The target is an RNA-binding protein from Betaproteobacteria bacterium, possibly a single domain of it.

Target sequence: MIKLDLAHLSREDLENAVMERCSQFGSVSQVVIVQDSANYTFALAAVEMSTAAEKMAVLRNLGDSLVDDTVVIRIEQQ

Starting antibody Fv, numbered sequentially along each chain: VH: QVQLQQPGTDLVKPGASVKLSCKASGYTFTSWIIHWVKQRPGQGLEWIGNILPGDGNTNQNEKFKNKATLTVDKSSSTAYMHLSSLTSEDSAVYYCAILIPDADYWGQGTTLTVSS VL: DIVMTQSQKFMSTSVGDRVSVTCKASQNIDNVLAWYQQKPGQSPKALIYSASSRYSGVPDRFTGSGSGTDFTLTISDVQSEDLTEYFCEQSYSKPLTFGGGTKLEIK

A model of the two together, with the target as the first chain:
Amino acid sequence: MIKLDLAHLSREDLENAVMERCSQFGSVSQVVIVQDSANYTFALAAVEMSTAAEKMAVLRNLGDSLVDDTVVIRIEQQ
Amino acid sequence: QVQLQQPGTDLVKPGASVKLSCKASGYTFTSWIIHWVKQRPGQGLEWIGNILPGDGNTNQNEKFKNKATLTVDKSSSTAYMHLSSLTSEDSAVYYCAILIPDADYWGQGTTLTVSS
Amino acid sequence: DIVMTQSQKFMSTSVGDRVSVTCKASQNIDNVLAWYQQKPGQSPKALIYSASSRYSGVPDRFTGSGSGTDFTLTISDVQSEDLTEYFCEQSYSKPLTFGGGTKLEIK
């Protein structure tokens, strides 16, 4: 889970912020915002890492679930 | 070399509060998430939660929501866990840990004893 | 919460033997499982990530296998220093949860 300013950040800004946080664990292949709430209380980011070790580290540190071999990170309003 | 330094023991009375420390060195403190783990004799390990020191962002186990508060002091590269309303159930070894790709770093643990 | 079960709390073995420690998840966790070793009075030491990948510096005699719900840590050619406690951890979903541990003892 990550806390970001969902009310004021664009989708691109959210993706960049998530990518920055995940980059501490290795090479980030992709970040996509796959779900957000209409009231800006949460969002879901799908994250792809280059290696299995990096993926597991993102899951253990930031991730909320694994869906179809992709890490899902919940973003909550700051 | 990455190190997480914790005090070896702490003794407290029931009903009190305690602030356990985890001093980090050997890396950029704001770069890695710090986890907290509880270990009671014969009962295994329980994940309490984690904190990203750069922005204070936390993830906590719901079980510990009203027991533990995680904070950091960036100027001293120290993570803290505040435990409130202490009971004998809180007597345990408490670890801080960094869980990164192909490396885990664990503090030596603080043995907390809550005695009447 | 995902419950991680290590059904055997104690296992007897001898130096030079092959022993397998098991861990069962209460639901599918794909391969998102780690194995730890813990010696008395010491902090945990990571052995295996992603069910089957060894951490750097972990001897080849430690082998992880399994996926889904059933996982195994196998120690071939057991050494005296291996006669200690092992536990699994899932990080598939929060909260992170651990197995109750399995202590290897000399037969």

All structures and binding changes here are computed from predicted interfaces, not measured.

The first candidate combines heavy-chain P101E with light-chain K94L. The CDR-H3 proline rests against target F25, A53, E54 and A57, and the CDR-L3 lysine hydrogen-bonds to the backbone of target L59 and G63. The predicted effect is strongly negative. No reliable binding pose emerges, but glutamate would bring charge to a mostly nonpolar patch beside an acidic residue, and leucine cannot make the lysine's side-chain hydrogen bonds.

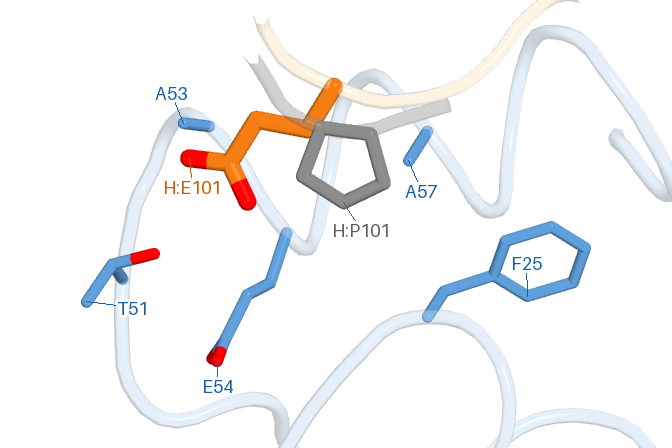
Heavy-chain P101E near target F25, A53, E54 and A57, with the old side chain gray, the new one orange and target residues blue. Dashes in these pictures mark polar contacts in a single prediction; the description keeps to bonds found in a majority of the models.

Light-chain D30E/K94R replaces a CDR-L1 aspartate lying against target L66, along with the same backbone-binding lysine. The modelled interface deteriorates. The complex cannot be placed with confidence. Both changes preserve charge, so the extra bulk or altered geometry of either side chain may be responsible.

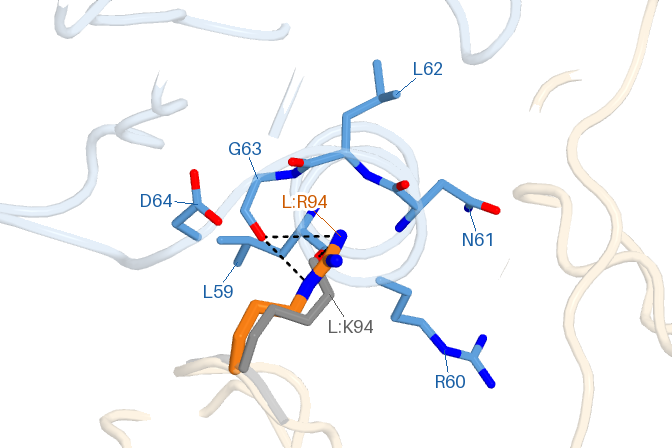
Light-chain K94R beside the target segment from L59 to D64.

Next, heavy-chain L99Q is paired with light-chain L33G. The CDR-H3 leucine packs against target R60 and hydrogen-bonds through its backbone to target N61, while the CDR-L1 leucine only grazes target M56. Here the modelled interface deteriorates sharply, leaving no trustworthy pose. Glutamine may be a poor substitute for nonpolar packing along the arginine, and glycine could leave a cavity beneath CDR-L1.

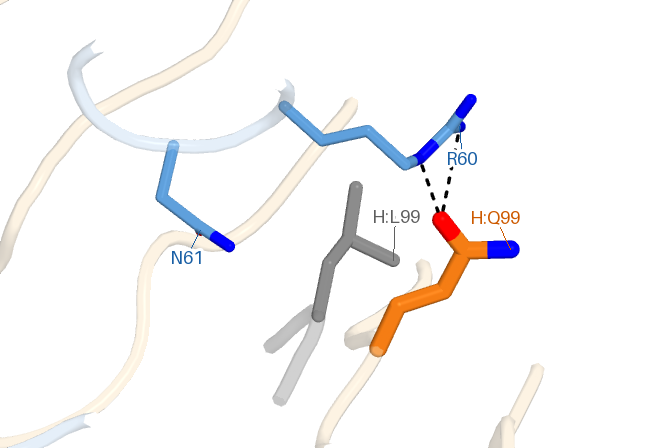
Heavy-chain L99Q with target R60 and N61.

Light-chain S91R/S93F alters two CDR-L3 serines, the first touching target R60 and the second just reaching target D64. The result is a large negative predicted effect, and the binding arrangement is uncertain. An arginine at light-chain 91 would plausibly crowd and repel target R60, although the phenylalanine may also contribute.

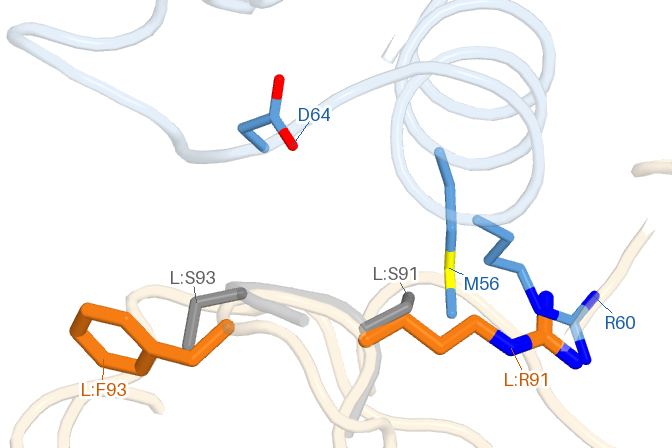
Light-chain S91R/S93F laid onto the earlier design's pose, with target M56, R60 and D64.

Heavy-chain D104Q with light-chain S91T changes two neighbors of target R60: the CDR-H3 aspartate forms a salt bridge with it, and the serine sits against it. The predicted effect is heavily negative. There is no dependable pose to inspect, but glutamine removes a countercharge, and threonine's branch may not fit so close to the arginine.

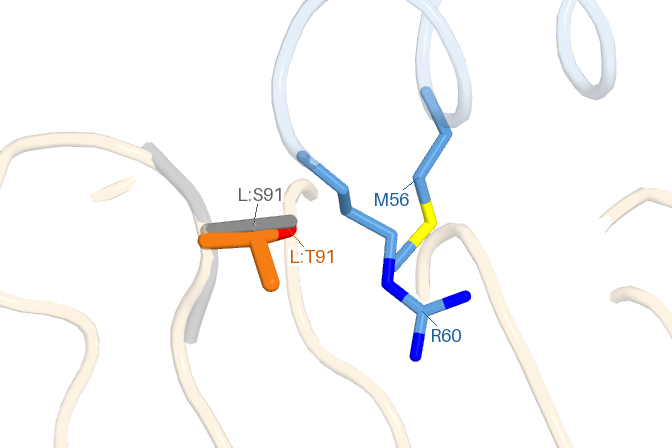
Light-chain S91T laid onto the earlier design's pose, with target M56 and R60.

The next candidate carries heavy-chain S31R and light-chain K94H. The CDR-H1 serine brushes target Q24, and the lysine bonds to the backbone of target L59 and G63. The modelled interface improves, making this the best design so far, and both changes are carried forward.

The new histidine hydrogen-bonds to the backbone of target L59 and R60 and packs against target L62 and G63, whereas the new arginine remains peripheral. Elsewhere, light-chain S91 gains a hydrogen bond to target R60, and heavy-chain I100 loses its packing with target F25. A compact polar ring may suit this helix end better than leucine or arginine, though histidine is not tested alone.

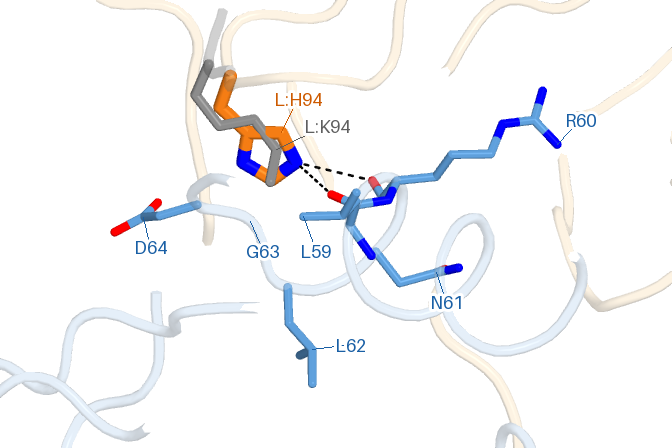
Light-chain K94H against target residues L59 through D64.

On this new background, light-chain Y49F/E89Q changes a framework tyrosine that covers target A53 and M56 and a CDR-L3 glutamate that forms a salt bridge with target R60. The predicted effect is negative. Phenylalanine keeps the tyrosine's packing, while glutamine offers the arginine only a neutral hydrogen bond. The lost charge pairing is the likelier cause.

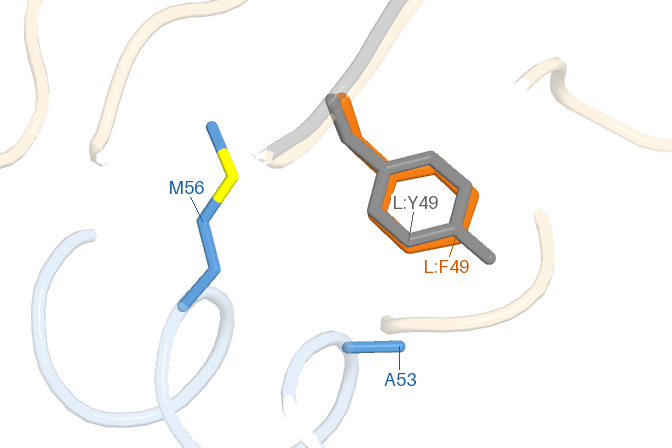
Light-chain Y49F next to target A53 and M56.

In light-chain A34W/S91E, the original CDR-L1 alanine makes marginal contact with target M56, and the serine both touches and hydrogen-bonds to target R60. The modelled interface deteriorates severely, with no well-defined pose. Although glutamate complements arginine in charge, both replacements add considerable volume where there is probably little room.

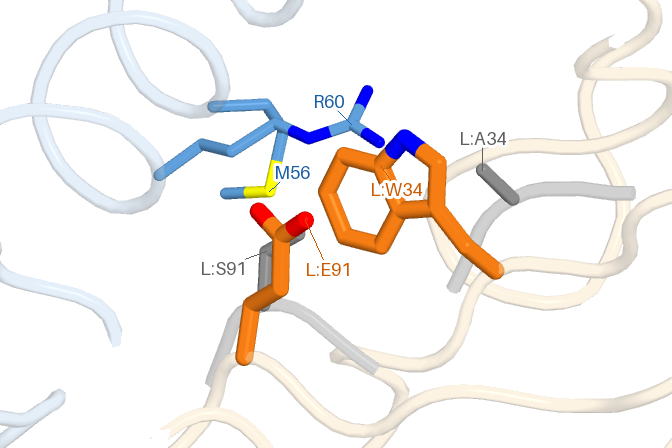
Light-chain A34W/S91E with target M56 and R60.

Heavy-chain R31L comes together with light-chain E89G. The arginine is at the fringe of target Q24, and the glutamate pairs with target R60. For this candidate the predicted effect is negative. Leucine stays at the fringe, glycine has no lasting target contact, and light-chain S91 loses its hydrogen bond to target R60. Heavy-chain L52 picks up packing with target R21, which apparently cannot offset the poorer support for the target's R60.

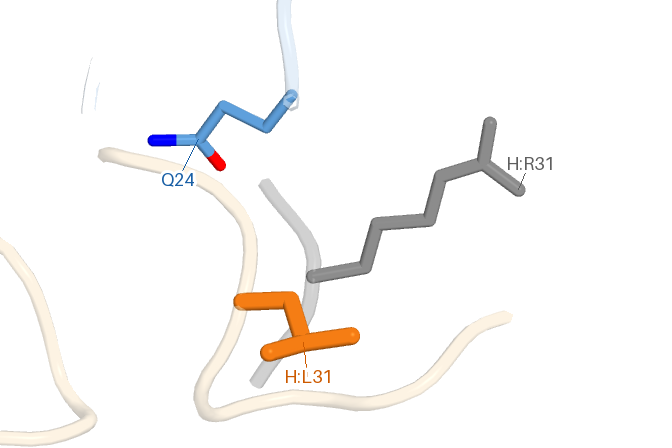
Heavy-chain R31L near target Q24.

Light-chain Y49H/E89P returns to the tyrosine over target A53 and M56 and the glutamate paired with target R60. The modelled interface deteriorates relative to the best design so far. Histidine retains the packing, and heavy-chain L52 again settles against target R21, but proline makes no stable contact with the target. The missing salt bridge is a likely reason, and proline may also strain the backbone.

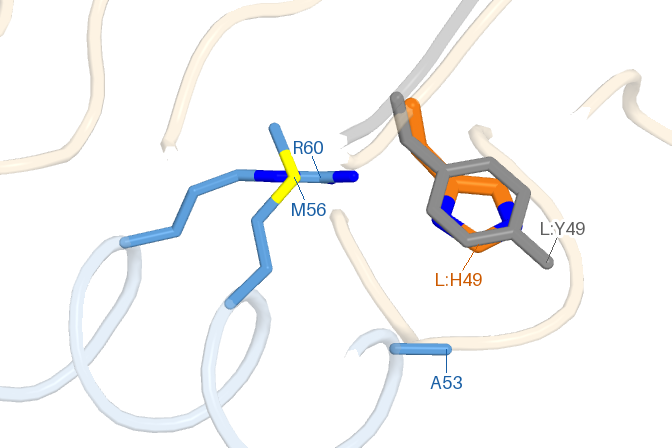
Light-chain Y49H with target A53, M56 and R60.

Heavy-chain R31L/L99P replaces the arginine skimming target Q24 and the leucine that engages target R60 and N61. A strongly negative predicted effect follows, and the pose is unresolved. Proline lacks a backbone NH and restricts loop shape, so it could disrupt the bond to target N61. Like glutamine earlier, it also gives up leucine's packing surface.

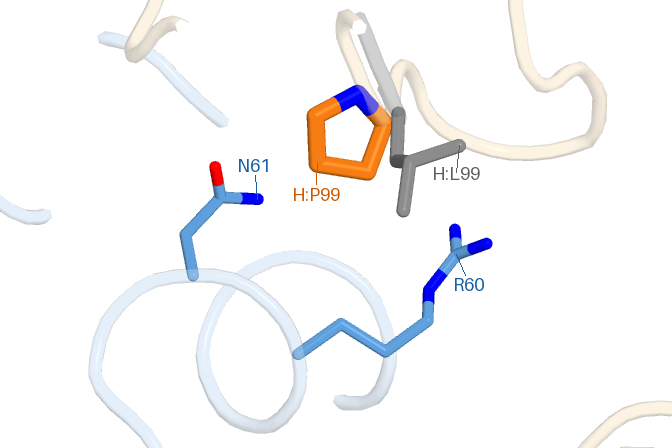
Heavy-chain L99P beside target R60 and N61.

Light-chain L33Q/E89D changes the leucine at the edge of target M56 and the glutamate bridging to target R60. The modelled interface deteriorates. Aspartate still forms the salt bridge and glutamine still only skims the methionine, so the contacts do not explain the result. The shorter acid may have poorer geometry, or a polar residue may support CDR-L1 less well.

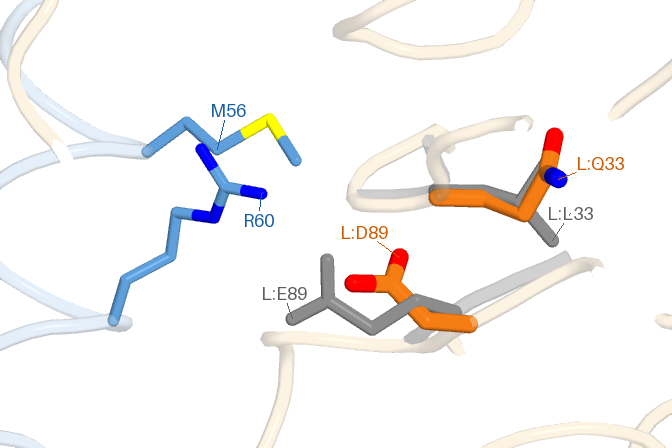
Light-chain L33Q/E89D with target M56 and R60.

Another candidate joins heavy-chain G54K to light-chain S91A. The CDR-H2 glycine has no persistent target contact, while the serine lies against target R60 and hydrogen-bonds to it. The predicted effect is strongly positive, and the best design so far now includes both changes.

Lysine forms a salt bridge with target E20, and alanine packs against target M56 and R60. On the heavy chain, I33 gains a backbone hydrogen bond to target Q24, H35 packs against target R60, and N57 bonds to the backbone of target M1. On the light chain, Y36 loses its hydrogen bond to target R60 and Y49 its packing with target M56. The added charge pair probably helps, and small size may explain why alanine fits where arginine, threonine and glutamate appear not to. The two contributions cannot be separated.

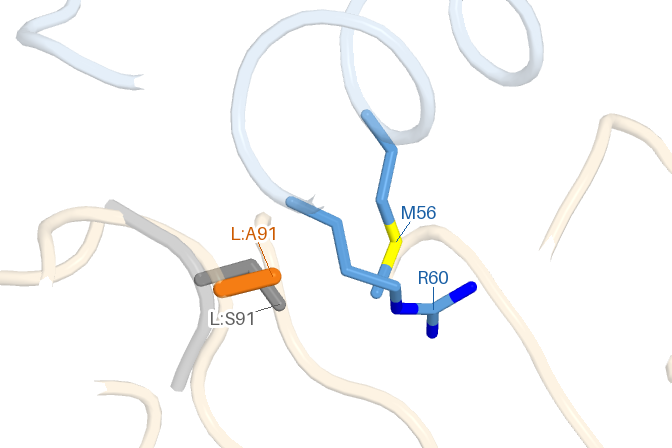
Light-chain S91A with target M56 and R60.

Building on that design, heavy-chain L52W is combined with light-chain L33Y. The CDR-H2 leucine lightly touches target R21 and Q24, as the CDR-L1 leucine does target M56. The modelled interface improves, and both changes are kept in the best design so far.

Tryptophan spreads across target E20, R21 and Q24, while tyrosine remains a marginal contact. Light-chain Y49 regains target M56, although heavy-chain I33 loses its packing with target L62 and heavy-chain N57 its bond to target M1. The broad ring covering long polar side chains on the helix is the most evident explanation, but the tyrosine could help indirectly.

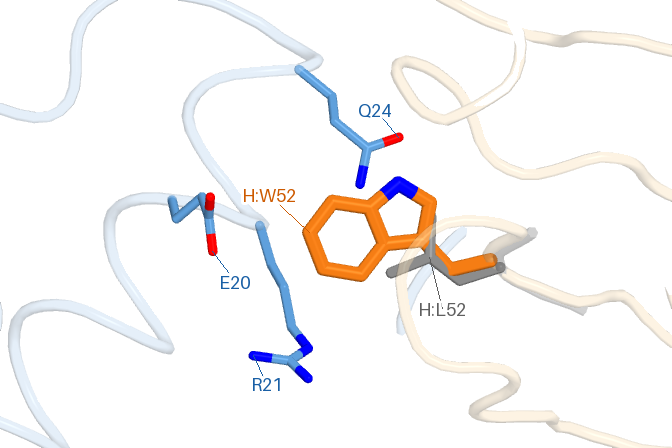
Heavy-chain L52W against target E20, R21 and Q24.

Heavy-chain D55V with light-chain Y92Q replaces a CDR-H2 aspartate that forms a salt bridge with target R21 and a CDR-L3 tyrosine resting on target L66. The predicted effect is negative by a wide margin. Valine hardly reaches the arginine, and glutamine makes only glancing contact with target L59, D64 and L66. Losing a charge pair on one flank and aromatic packing on the other probably accounts for the decline.

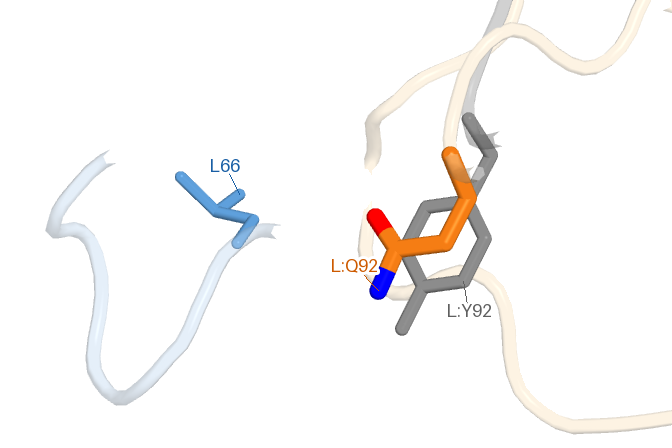
Light-chain Y92Q near target L66.

The best design overall carries heavy-chain S31R/L52W/G54K and light-chain L33Y/S91A/K94H. Its interface is modelled with confidence, and its predicted binding is much better than that of the starting design.

Final sequence: VH: QVQLQQPGTDLVKPGASVKLSCKASGYTFTRWIIHWVKQRPGQGLEWIGNIWPKDGNTNQNEKFKNKATLTVDKSSSTAYMHLSSLTSEDSAVYYCAILIPDADYWGQGTTLTVSS VL: DIVMTQSQKFMSTSVGDRVSVTCKASQNIDNVYAWYQQKPGQSPKALIYSASSRYSGVPDRFTGSGSGTDFTLTISDVQSEDLTEYFCEQAYSHPLTFGGGTKLEIK

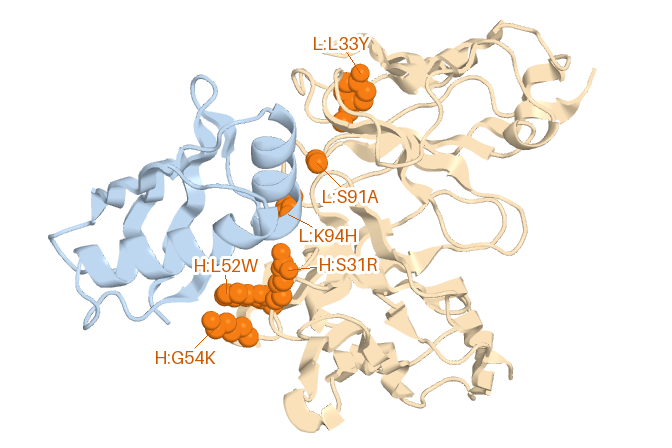
The final complex, with the target pale blue, the binder pale orange and side chains that differ from the start as orange spheres.

The predictions favor a binder built around target R60 and N61, bearing in mind that every change was tried as part of a pair. Target R60 is best served by glutamate at light-chain 89, a hydrogen bond from light-chain Y55, leucine at heavy-chain 99 and a small residue, preferably alanine, at light-chain 91. Target N61 takes hydrogen bonds from heavy-chain H35, N50 and the L99 backbone. Just beyond it, histidine at light-chain 94 suits the end of the target helix.

On the target's other helix, the predictions favor complementary charges and a broad ring: heavy-chain K54 for target E20, heavy-chain D55 for target R21, and heavy-chain W52 across both and target Q24. Nonpolar packing completes the interface, with heavy-chain I100 and P101 on target F25, light-chain Y49 on target A53 and M56, and light-chain Y92 on target L66.

The modelled results argue against removing the acids that face target R21 and R60, shortening light-chain E89, or adding bulk at light-chain 34 and 91. They also disfavor replacing heavy-chain L99 with glutamine or proline, and putting polar or charged side chains in place of heavy-chain P101 or light-chain Y92.